# Side-chain swaps in a minibinder against a HipA N-terminal subdomain 1 protein

The target is a HipA N-terminal subdomain 1 domain-containing protein from Verrucomicrobiota.

Target sequence: MKKALIYQQGSLAGILEQTEGGTYQFTYTEGYHGEPVSLTMSTEKKMYHFDHFPSFLEGLLPEGERLEAFLKLCKIDRNDYFTQLLTLGEDLVGSLEVYPNYSVNRSNS

Starting binder: DRYFRRAQILLRKSPKRIAELEAAGRDVRDIIIAAVILDKHVRFVEANKGKLSDPAVQRELRKIKVAGPKYRRLLNQ

The predicted pose of the binder on its target:
């Protein structure tokens, strides 16, 4: 299972998870009061489900000829959007930043 | 903006340099990652040239001022 931390304007907004079935779930962190990560994703609803890679993140990925070189040289599958996103993570266009969440919280309940 | 123009030129000319480094046995993954990052910032500014005063465009121009020289340094090592 893959998890990524999503920051909006420098504040931790939530967690993106790729589910076992290859779908995605984004959950705003408790107490997040900043701007939503997308105009269609109000912070009043805490959890969002996506059948495919979320469009608000897909637009941040490489495109064109540079995408082909990136995939080949980094050995990333074209459909592995999660790995592509994490590889670029901190230096995305816009106000969002993405960081890997390897084992950030071991003390869940 | 001169950093933006330099970045455009660098991205256009650098694929041959990357291929030379790869052929010489260098690991070019960090270089291609830096190229992709710079390219996304440059493309954003290109798509929004009519809005250069927009804070979002100015943010991207500031990112190019950092990302462009970083990419150039990686290409030259």
């Amino acid at each position: 299972m893959k998890k990524a931390l999503i920051y909006q304007q420098g504040s931790l907004a939530g967690i993106l998870e790729q589910t076992e079935g290859g779908t995605y779930q984004f959950t705003y962190t408790e107490g997040y009061h900043g701007e939503p990560v997308s105009l269609t994703m109000s912070t009043e609803k805490k959890m969002y489900h996506f059948d495919h890679f979320p469009s608000f993140l897909e637009g941040l990925l490489p495109e064109g000829e540079r995408l082909e070189a990136f995939l080949k040289l980094c050995k990333i599958d074209r459909n592995d959007y999660f790995t592509q996103l994490l590889t670029l993570g901190e230096d995305l266009v816009g106000s969002l930043e993405v960081y890997p969440n390897y084992s950030v919280n071991r003390s869940n309940s | 903006d001169r950093y933006f123009r330099r970045a455009q030129i660098l991205l256009r000319k650098s694929p041959k340099r990357i291929a030379e480094l790869e052929a010489a046995g260098r690991d070019v993954r960090d270089i291609i990652i830096a190229a992709v990052i710079l390219d996304k910032h440059v493309r954003f500014v290109e798509a929004n040239k009519g809005k250069l005063s927009d804070p979002a465009v100015q943010r991207e121009l500031r990112k190019i001022k950092v990302a462009g020289p970083k990419y150039r340094r990686l290409l030259n090592q």

All structures and binding effects here are computed, and it would take experiments to confirm them.

## His41 to Lys

His41, in the binder's second helix, hydrogen-bonds to the backbone of target Asp91 and rests against target Val93. Does swapping it for Lys make the binder stick better?

Yes, predicted binding improves. Lys41 gives up the Val93 contact but keeps the hydrogen bond and adds a salt bridge to Asp91. A reliably positive side chain probably suits this acidic neighbour better. The variant becomes the parent, the design on which further swaps are made.

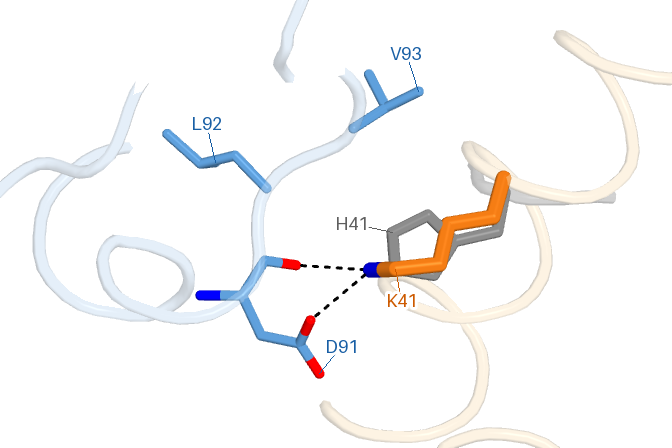
His41 to Lys, with the old side chain in gray, the new one in orange, and target Asp91, Leu92 and Val93 in blue. The close-ups each come from a single predicted structure, whose polar contacts are dashed; the description keeps to bonds found in a majority of the models.

## Glu60 to Trp

Glu60, in the binder's third helix, touches target Val93 and hydrogen-bonds to the backbone of target Gly94. Does the Trp variant lose affinity?

Yes, predicted affinity falls sharply, and the parent stays. The model cannot place this variant reliably, so its contacts are unknown. The bulky ring may be unable to reproduce the fit of Glu against this target loop.

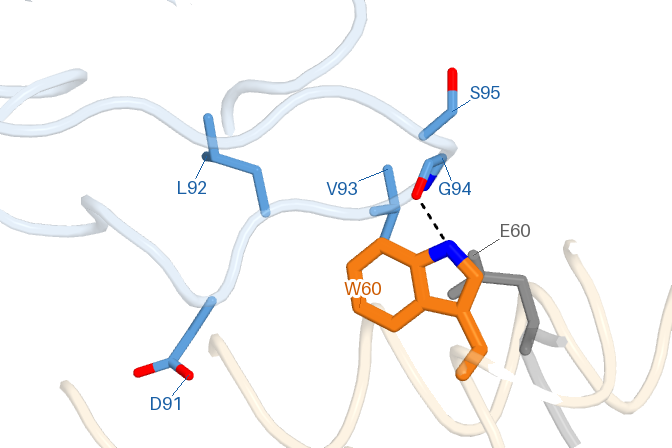
Glu60 to Trp beside the target stretch from Asp91 to Ser95.

## Lys40 to Gln

Lys40, in the binder's second helix, hydrogen-bonds to the target backbone at Gly59 and Leu61, lies against target Leu60, Leu61 and Val93, and forms a salt bridge with target Glu63. Does Gln here make a weaker binder?

Yes, a far weaker one in the prediction, so Lys stays. No trustworthy bound arrangement emerges. Gln lacks both the charge of Lys and part of its long nonpolar stem, and this variant alone cannot show which loss matters.

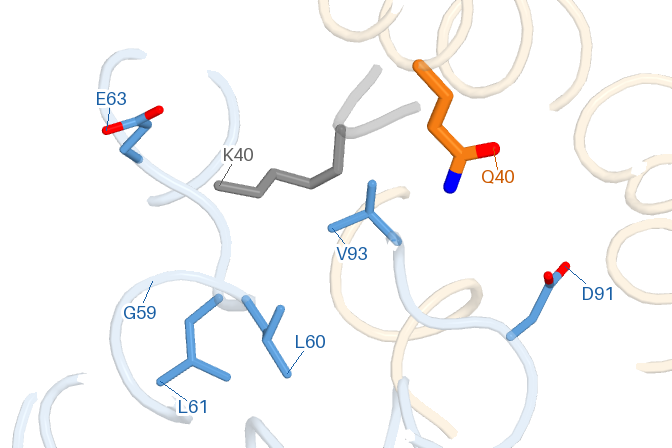
Lys40 to Gln, laid onto the earlier design's pose, with target Gly59, Leu60, Leu61, Glu63 and Val93.

## Glu60 to Asp

Swapping binder Glu60 for Asp keeps the charge beside target Val93 and Gly94 but shortens the side chain by one carbon. Is this version a better binder than the parent?

No, it is predicted to be a much poorer one and is set aside. Its position on the target is too uncertain to describe. Since Trp also fares badly, the site may need the particular reach and shape of Glu.

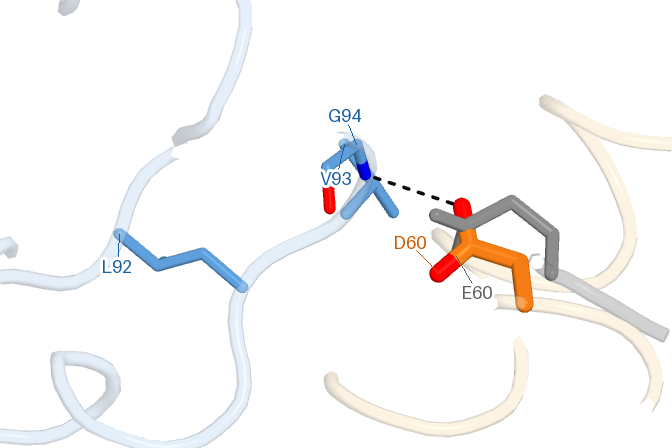
Glu60 to Asp near target Leu92, Val93 and Gly94.

## Ile32 to Val

Ile32, in the binder's second helix, sits against Ala69, Phe70 and Leu73 on a target helix. Does trimming it to Val improve the binder's hold?

No, modelled binding gets worse, and Ile is retained. Val32 touches the same residues, while binder Arg29 picks up target Leu73 and binder Ile33 picks up target Phe70. Despite those additions, the smaller side chain probably fills this hydrophobic patch less completely.

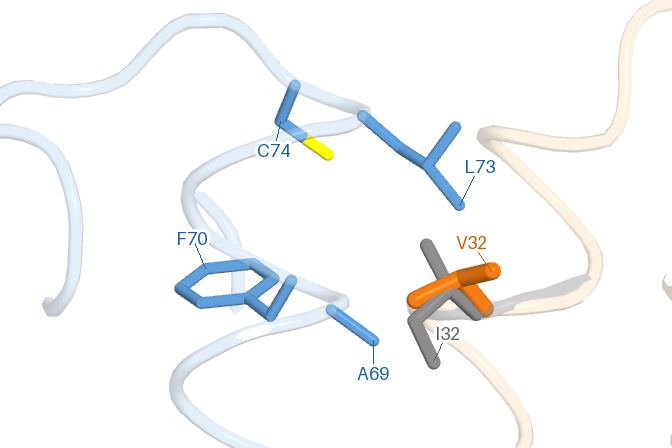
Ile32 to Val with target Ala69, Phe70, Leu73 and Cys74.

## Pro69 to Arg

Pro69, in the binder's third helix, has no lasting contact with the target. Does the Arg variant lose affinity?

No, it gains predicted affinity and becomes the parent. Arg69 makes no lasting contact either, though binder Lys41 now touches target Val93. Proline cannot donate a backbone hydrogen bond and tends to disturb helices, so replacing it may steady the binder's own fold.

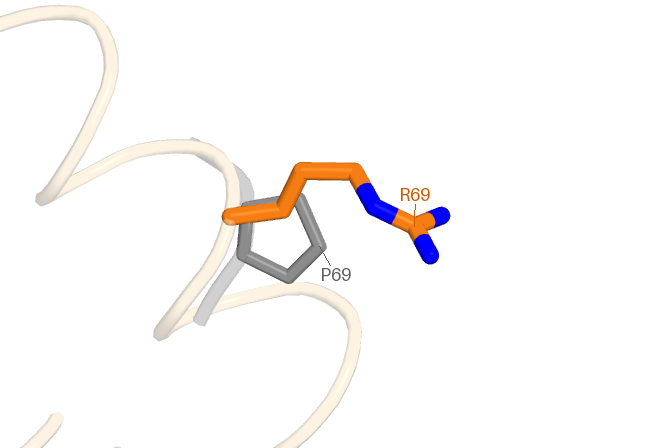
Pro69 to Arg, with no target residue near enough to draw.

## Leu11 to Tyr

Leu11, in the binder's first helix, leans on target Arg66 and hydrogen-bonds to it through its own backbone. Does Tyr in its place weaken the binder?

Yes, the computed binding is much weaker, so Leu stays. Tyr11 keeps both interactions, which leaves the drop unexplained by the contacts. One possibility is that the large, rigid ring fits poorly in the space Leu occupies.

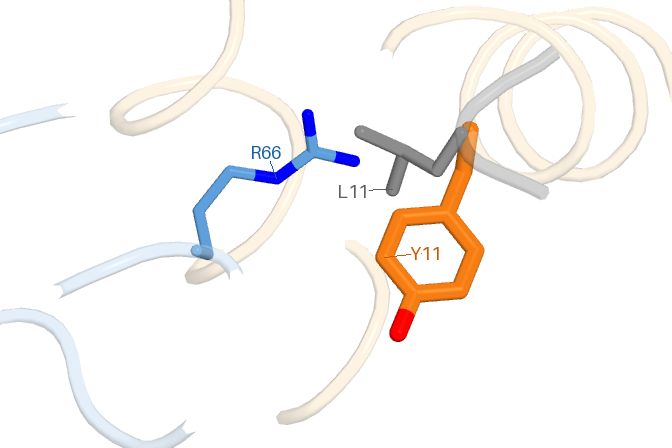
Leu11 to Tyr next to target Arg66.

## Ile37 to Arg

Ile37, in the binder's second helix, contacts target Leu88 and Asp91. Is the Arg version a better binder than the parent?

Yes, it is predicted to be the better binder, and it is carried forward. Arg37 touches the same residues, and binder Lys41 loses its contact with target Val93. The long stem of Arg can cover Leu88 while its positive tip may suit the acidic loop holding target Glu90 and Asp91, although no new salt bridge appears.

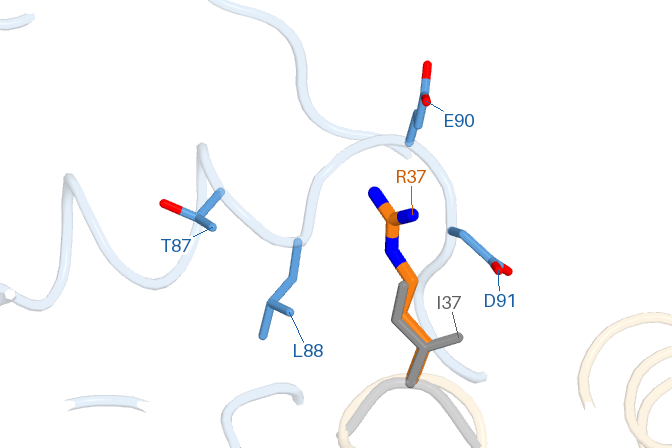
Ile37 to Arg with target Thr87, Leu88, Glu90 and Asp91.

## Arg37 to Val

Binder Arg37 now lies along target Leu88 and Asp91. Does swapping it for Val make the binder stick better?

No, predicted binding becomes far worse, and Arg remains. Val37 still touches Asp91 but no longer reaches Leu88, while binder Lys41 regains target Val93. Losing both length and positive charge probably accounts for the large drop.

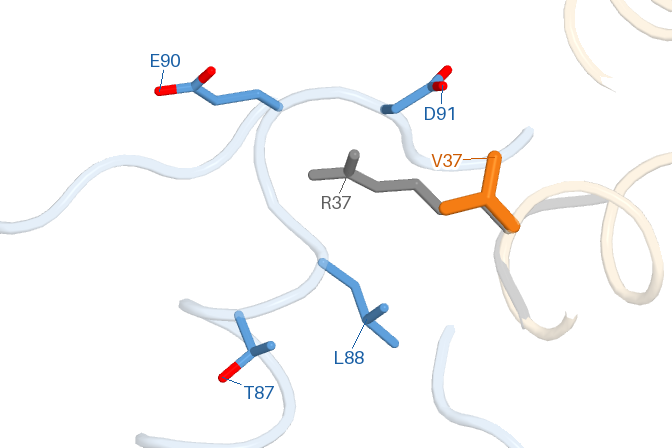
Arg37 to Val facing target Thr87, Leu88, Glu90 and Asp91.

## Val28 to Trp

Val28, in the loop before the binder's second helix, touches target Leu73. Does the Trp variant lose affinity?

Yes, affinity is lost in the model, and the parent stands. Trp28 contacts only the same Leu73. The much larger ring finds no new partner and may be awkward to accommodate in this loop.

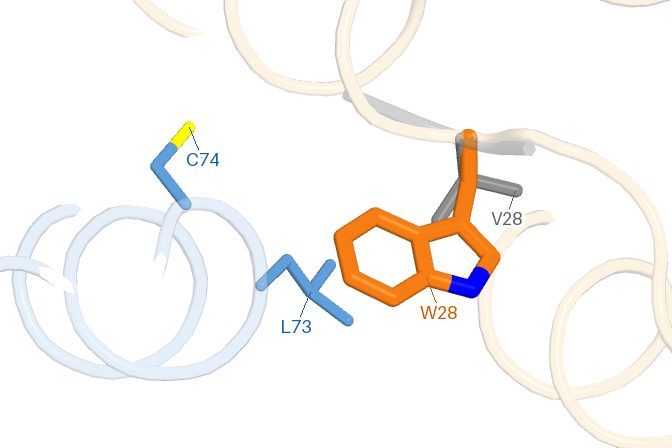
Val28 to Trp beside target Leu73 and Cys74.

## Val36 to Ile

Val36, in the binder's second helix, nestles among target Pro62, Arg66, Phe70 and Leu88. Does enlarging it to Ile make a weaker binder?

Yes, it is predicted to be weaker, so Val is kept. Ile36 has the same partners, but contacts shift around it. Binder Leu11, Ile33 and Lys40 lose packing against target Arg66, Cys74 and Leu61 respectively, while binder Arg29 gains target Leu73 and Ile33 gains target Phe70. This suggests a pocket that is already full, where an extra carbon nudges the binder aside.

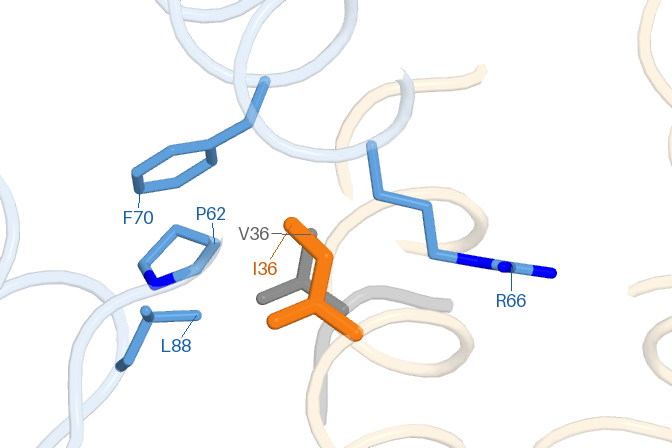
Val36 to Ile among target Pro62, Arg66, Phe70 and Leu88.

## Arg37 to Asn

This swap puts a short, neutral amide in place of binder Arg37, which contacts target Leu88 and Asp91. Is the Asn version better than the parent?

No, it is a poorer binder by prediction and is dropped. Asn37 keeps both contacts and adds a hydrogen bond to the Leu88 backbone, and binder Lys41 touches target Val93 again. With Ile, Val and Asn all behind Arg, length, positive charge or both seem to matter more than an extra hydrogen bond.

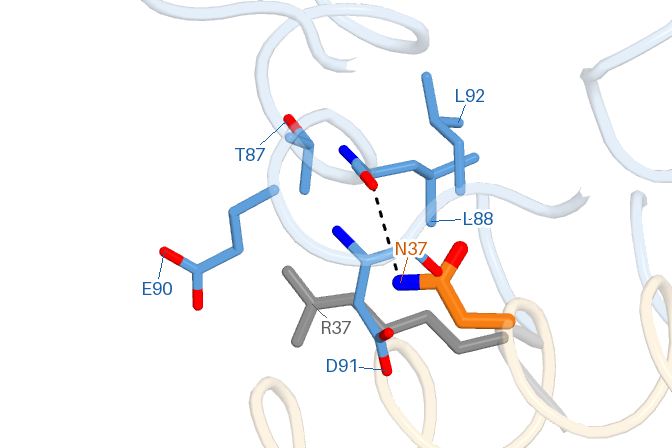
Arg37 to Asn with target Thr87, Leu88, Glu90, Asp91 and Leu92.

## Lys40 to Met

Binder Lys40 still bonds to the target's Gly59 and Leu61 backbone, pairs with its Glu63, and touches its Leu60, Leu61 and Val93. Does uncharged Met make the binder stick better?

No, predicted binding stays roughly where it was, and the parent keeps Lys. Met40 makes none of the polar bonds and rests against target Leu61 and Pro62. Binder Lys41 gains target Val93, and binder Leu11 loses its packing against target Arg66. Hydrophobic contact may compensate for the lost bonds in a way that polar Gln cannot, although Gln was tried on an earlier parent.

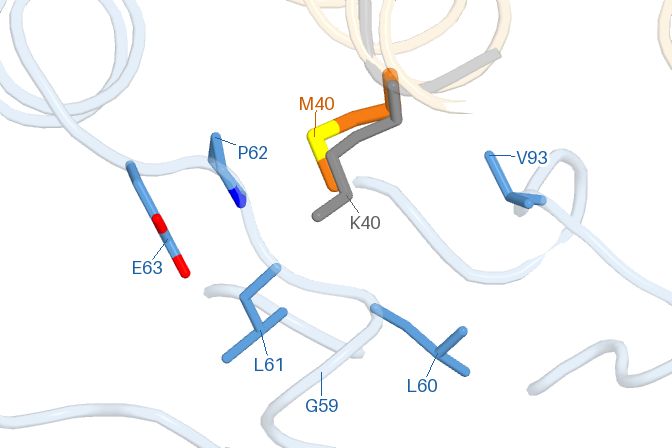
Lys40 to Met with target Gly59 through Glu63 and Val93.

## Glu60 to Asp on the current parent

Binder Glu60 still touches target Val93 and bonds to the backbone of target Gly94, but the parent has since acquired Arg37 and Arg69. Does the Asp variant lose affinity in this setting?

Yes, computed affinity is lost, though less severely than before, and Glu stays. Asp60 keeps both contacts, but binder Lys63 loses its hydrogen bond to Gly94. Binder Lys41 and Arg43 gain packing against target Val93 and Glu63 respectively. The shorter side chain may reach the target loop only at some cost to its neighbour's fit.

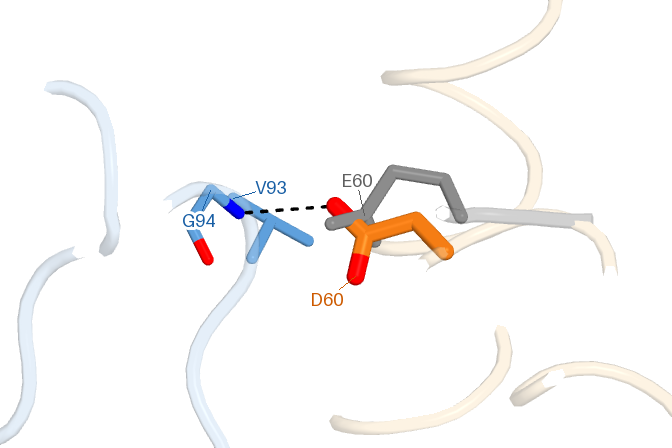
Glu60 to Asp beside target Val93 and Gly94.

## Arg29 to Lys

Arg29, at the start of the binder's second helix, touches target Cys74. Does Lys here weaken the binder?

No, modelled binding is essentially unchanged, and the parent keeps Arg. Lys29 also touches Cys74, and binder Arg43 gains packing against target Glu63. Either long, positive side chain seems able to serve.

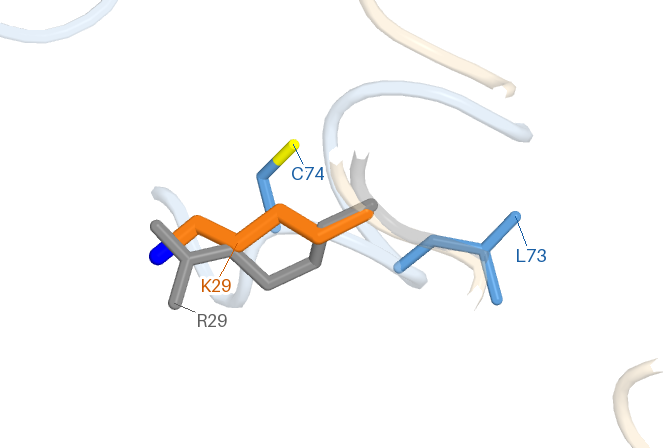
Arg29 to Lys near target Leu73 and Cys74.

## Phe44 to Tyr

Phe44, in the binder's second helix, lies against target Val93. Is the Tyr version a better binder than the parent?

No, the two are predicted to be on par, so Phe stays. Tyr44 keeps the Val93 contact. The shared ring probably does the work, as the added hydroxyl finds no bonding partner on the target.

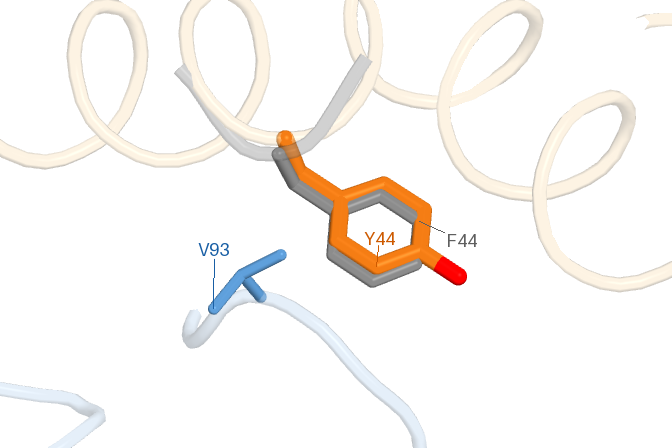
Phe44 to Tyr next to target Val93.

## Asp27 to Leu

Asp27, in the loop before the binder's second helix, makes no persistent contact with the target. Does swapping it for Leu make the binder stick better?

Yes, predicted binding improves, and the swap is kept. Leu27 has no persistent contact either. Binder Lys41 and Arg43 gain packing against target Val93 and Glu63, while binder Arg29 and Lys40 lose it against target Cys74 and Val93. These shifts offer no clear explanation, and the effect may come indirectly through loop shape or overall charge.

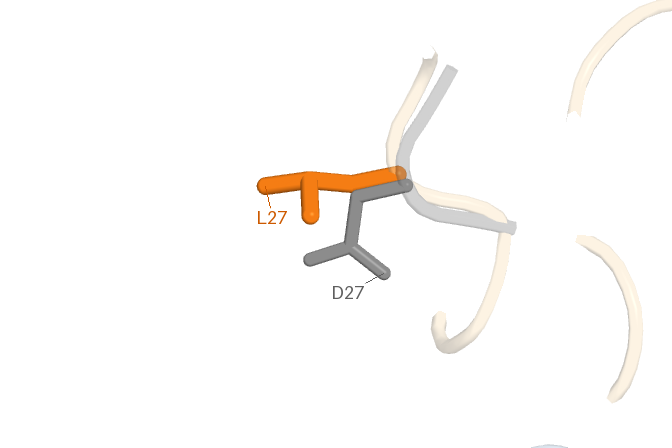
Asp27 to Leu, with no target residue close enough to show.

## His41 to Lys, Pro69 to Arg, Ile37 to Arg and Asp27 to Leu together

The best design carries these four swaps. It is predicted to bind far better than the starting binder, and its interface is modelled with confidence.

Final binder: DRYFRRAQILLRKSPKRIAELEAAGRLVRDIIIAAVRLDKKVRFVEANKGKLSDPAVQRELRKIKVAGRKYRRLLNQ

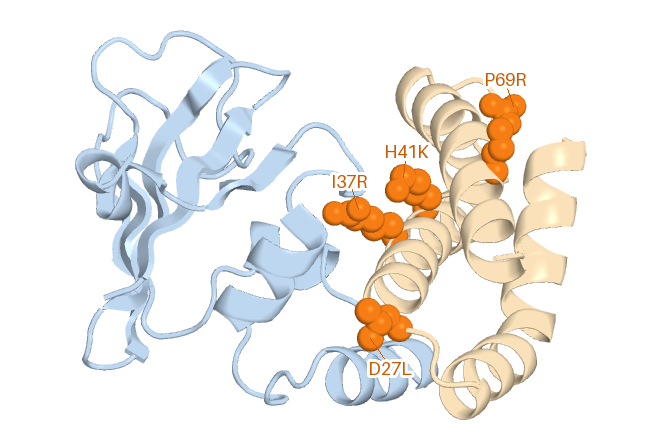
The final complex, with the target in pale blue, the binder in pale orange, and the side chains that differ from the start as orange spheres.

## What does this target want from a binder?

The predictions favor closely fitted aliphatic side chains against the target's helices. Binder Ile32 covers target Ala69, Phe70 and Leu73, and binder Val36 fills the space among target Pro62, Arg66, Phe70 and Leu88. Binder Leu11, Val28 and Ile33 extend this surface.

Near the target's acidic loop residues, the predictions favor long, positive side chains: binder Arg37 and Lys41 by target Asp91, and binder Lys40 by target Glu63, although Met does about as well at position 40. Binder Arg43 also pairs with Glu63, and binder Asp39 with target Arg66, but no variant tests either.

The target loop from Leu92 to Gly94 takes an aromatic ring at binder position 44, either Phe or Tyr, and offers its backbone for hydrogen bonds with binder Arg59, Glu60 and Lys63. Outside the contact surface, the predictions prefer Arg to the binder's helical Pro69 and Leu to its Asp27.

The binder swaps to avoid, by these predictions, are Tyr at 11, Trp at 28 or 60, Gln at 40, and short neutral side chains at 37. Even one carbon matters at closely fitted sites: removing it from Ile32 or Glu60, or adding it to Val36, lowers predicted binding.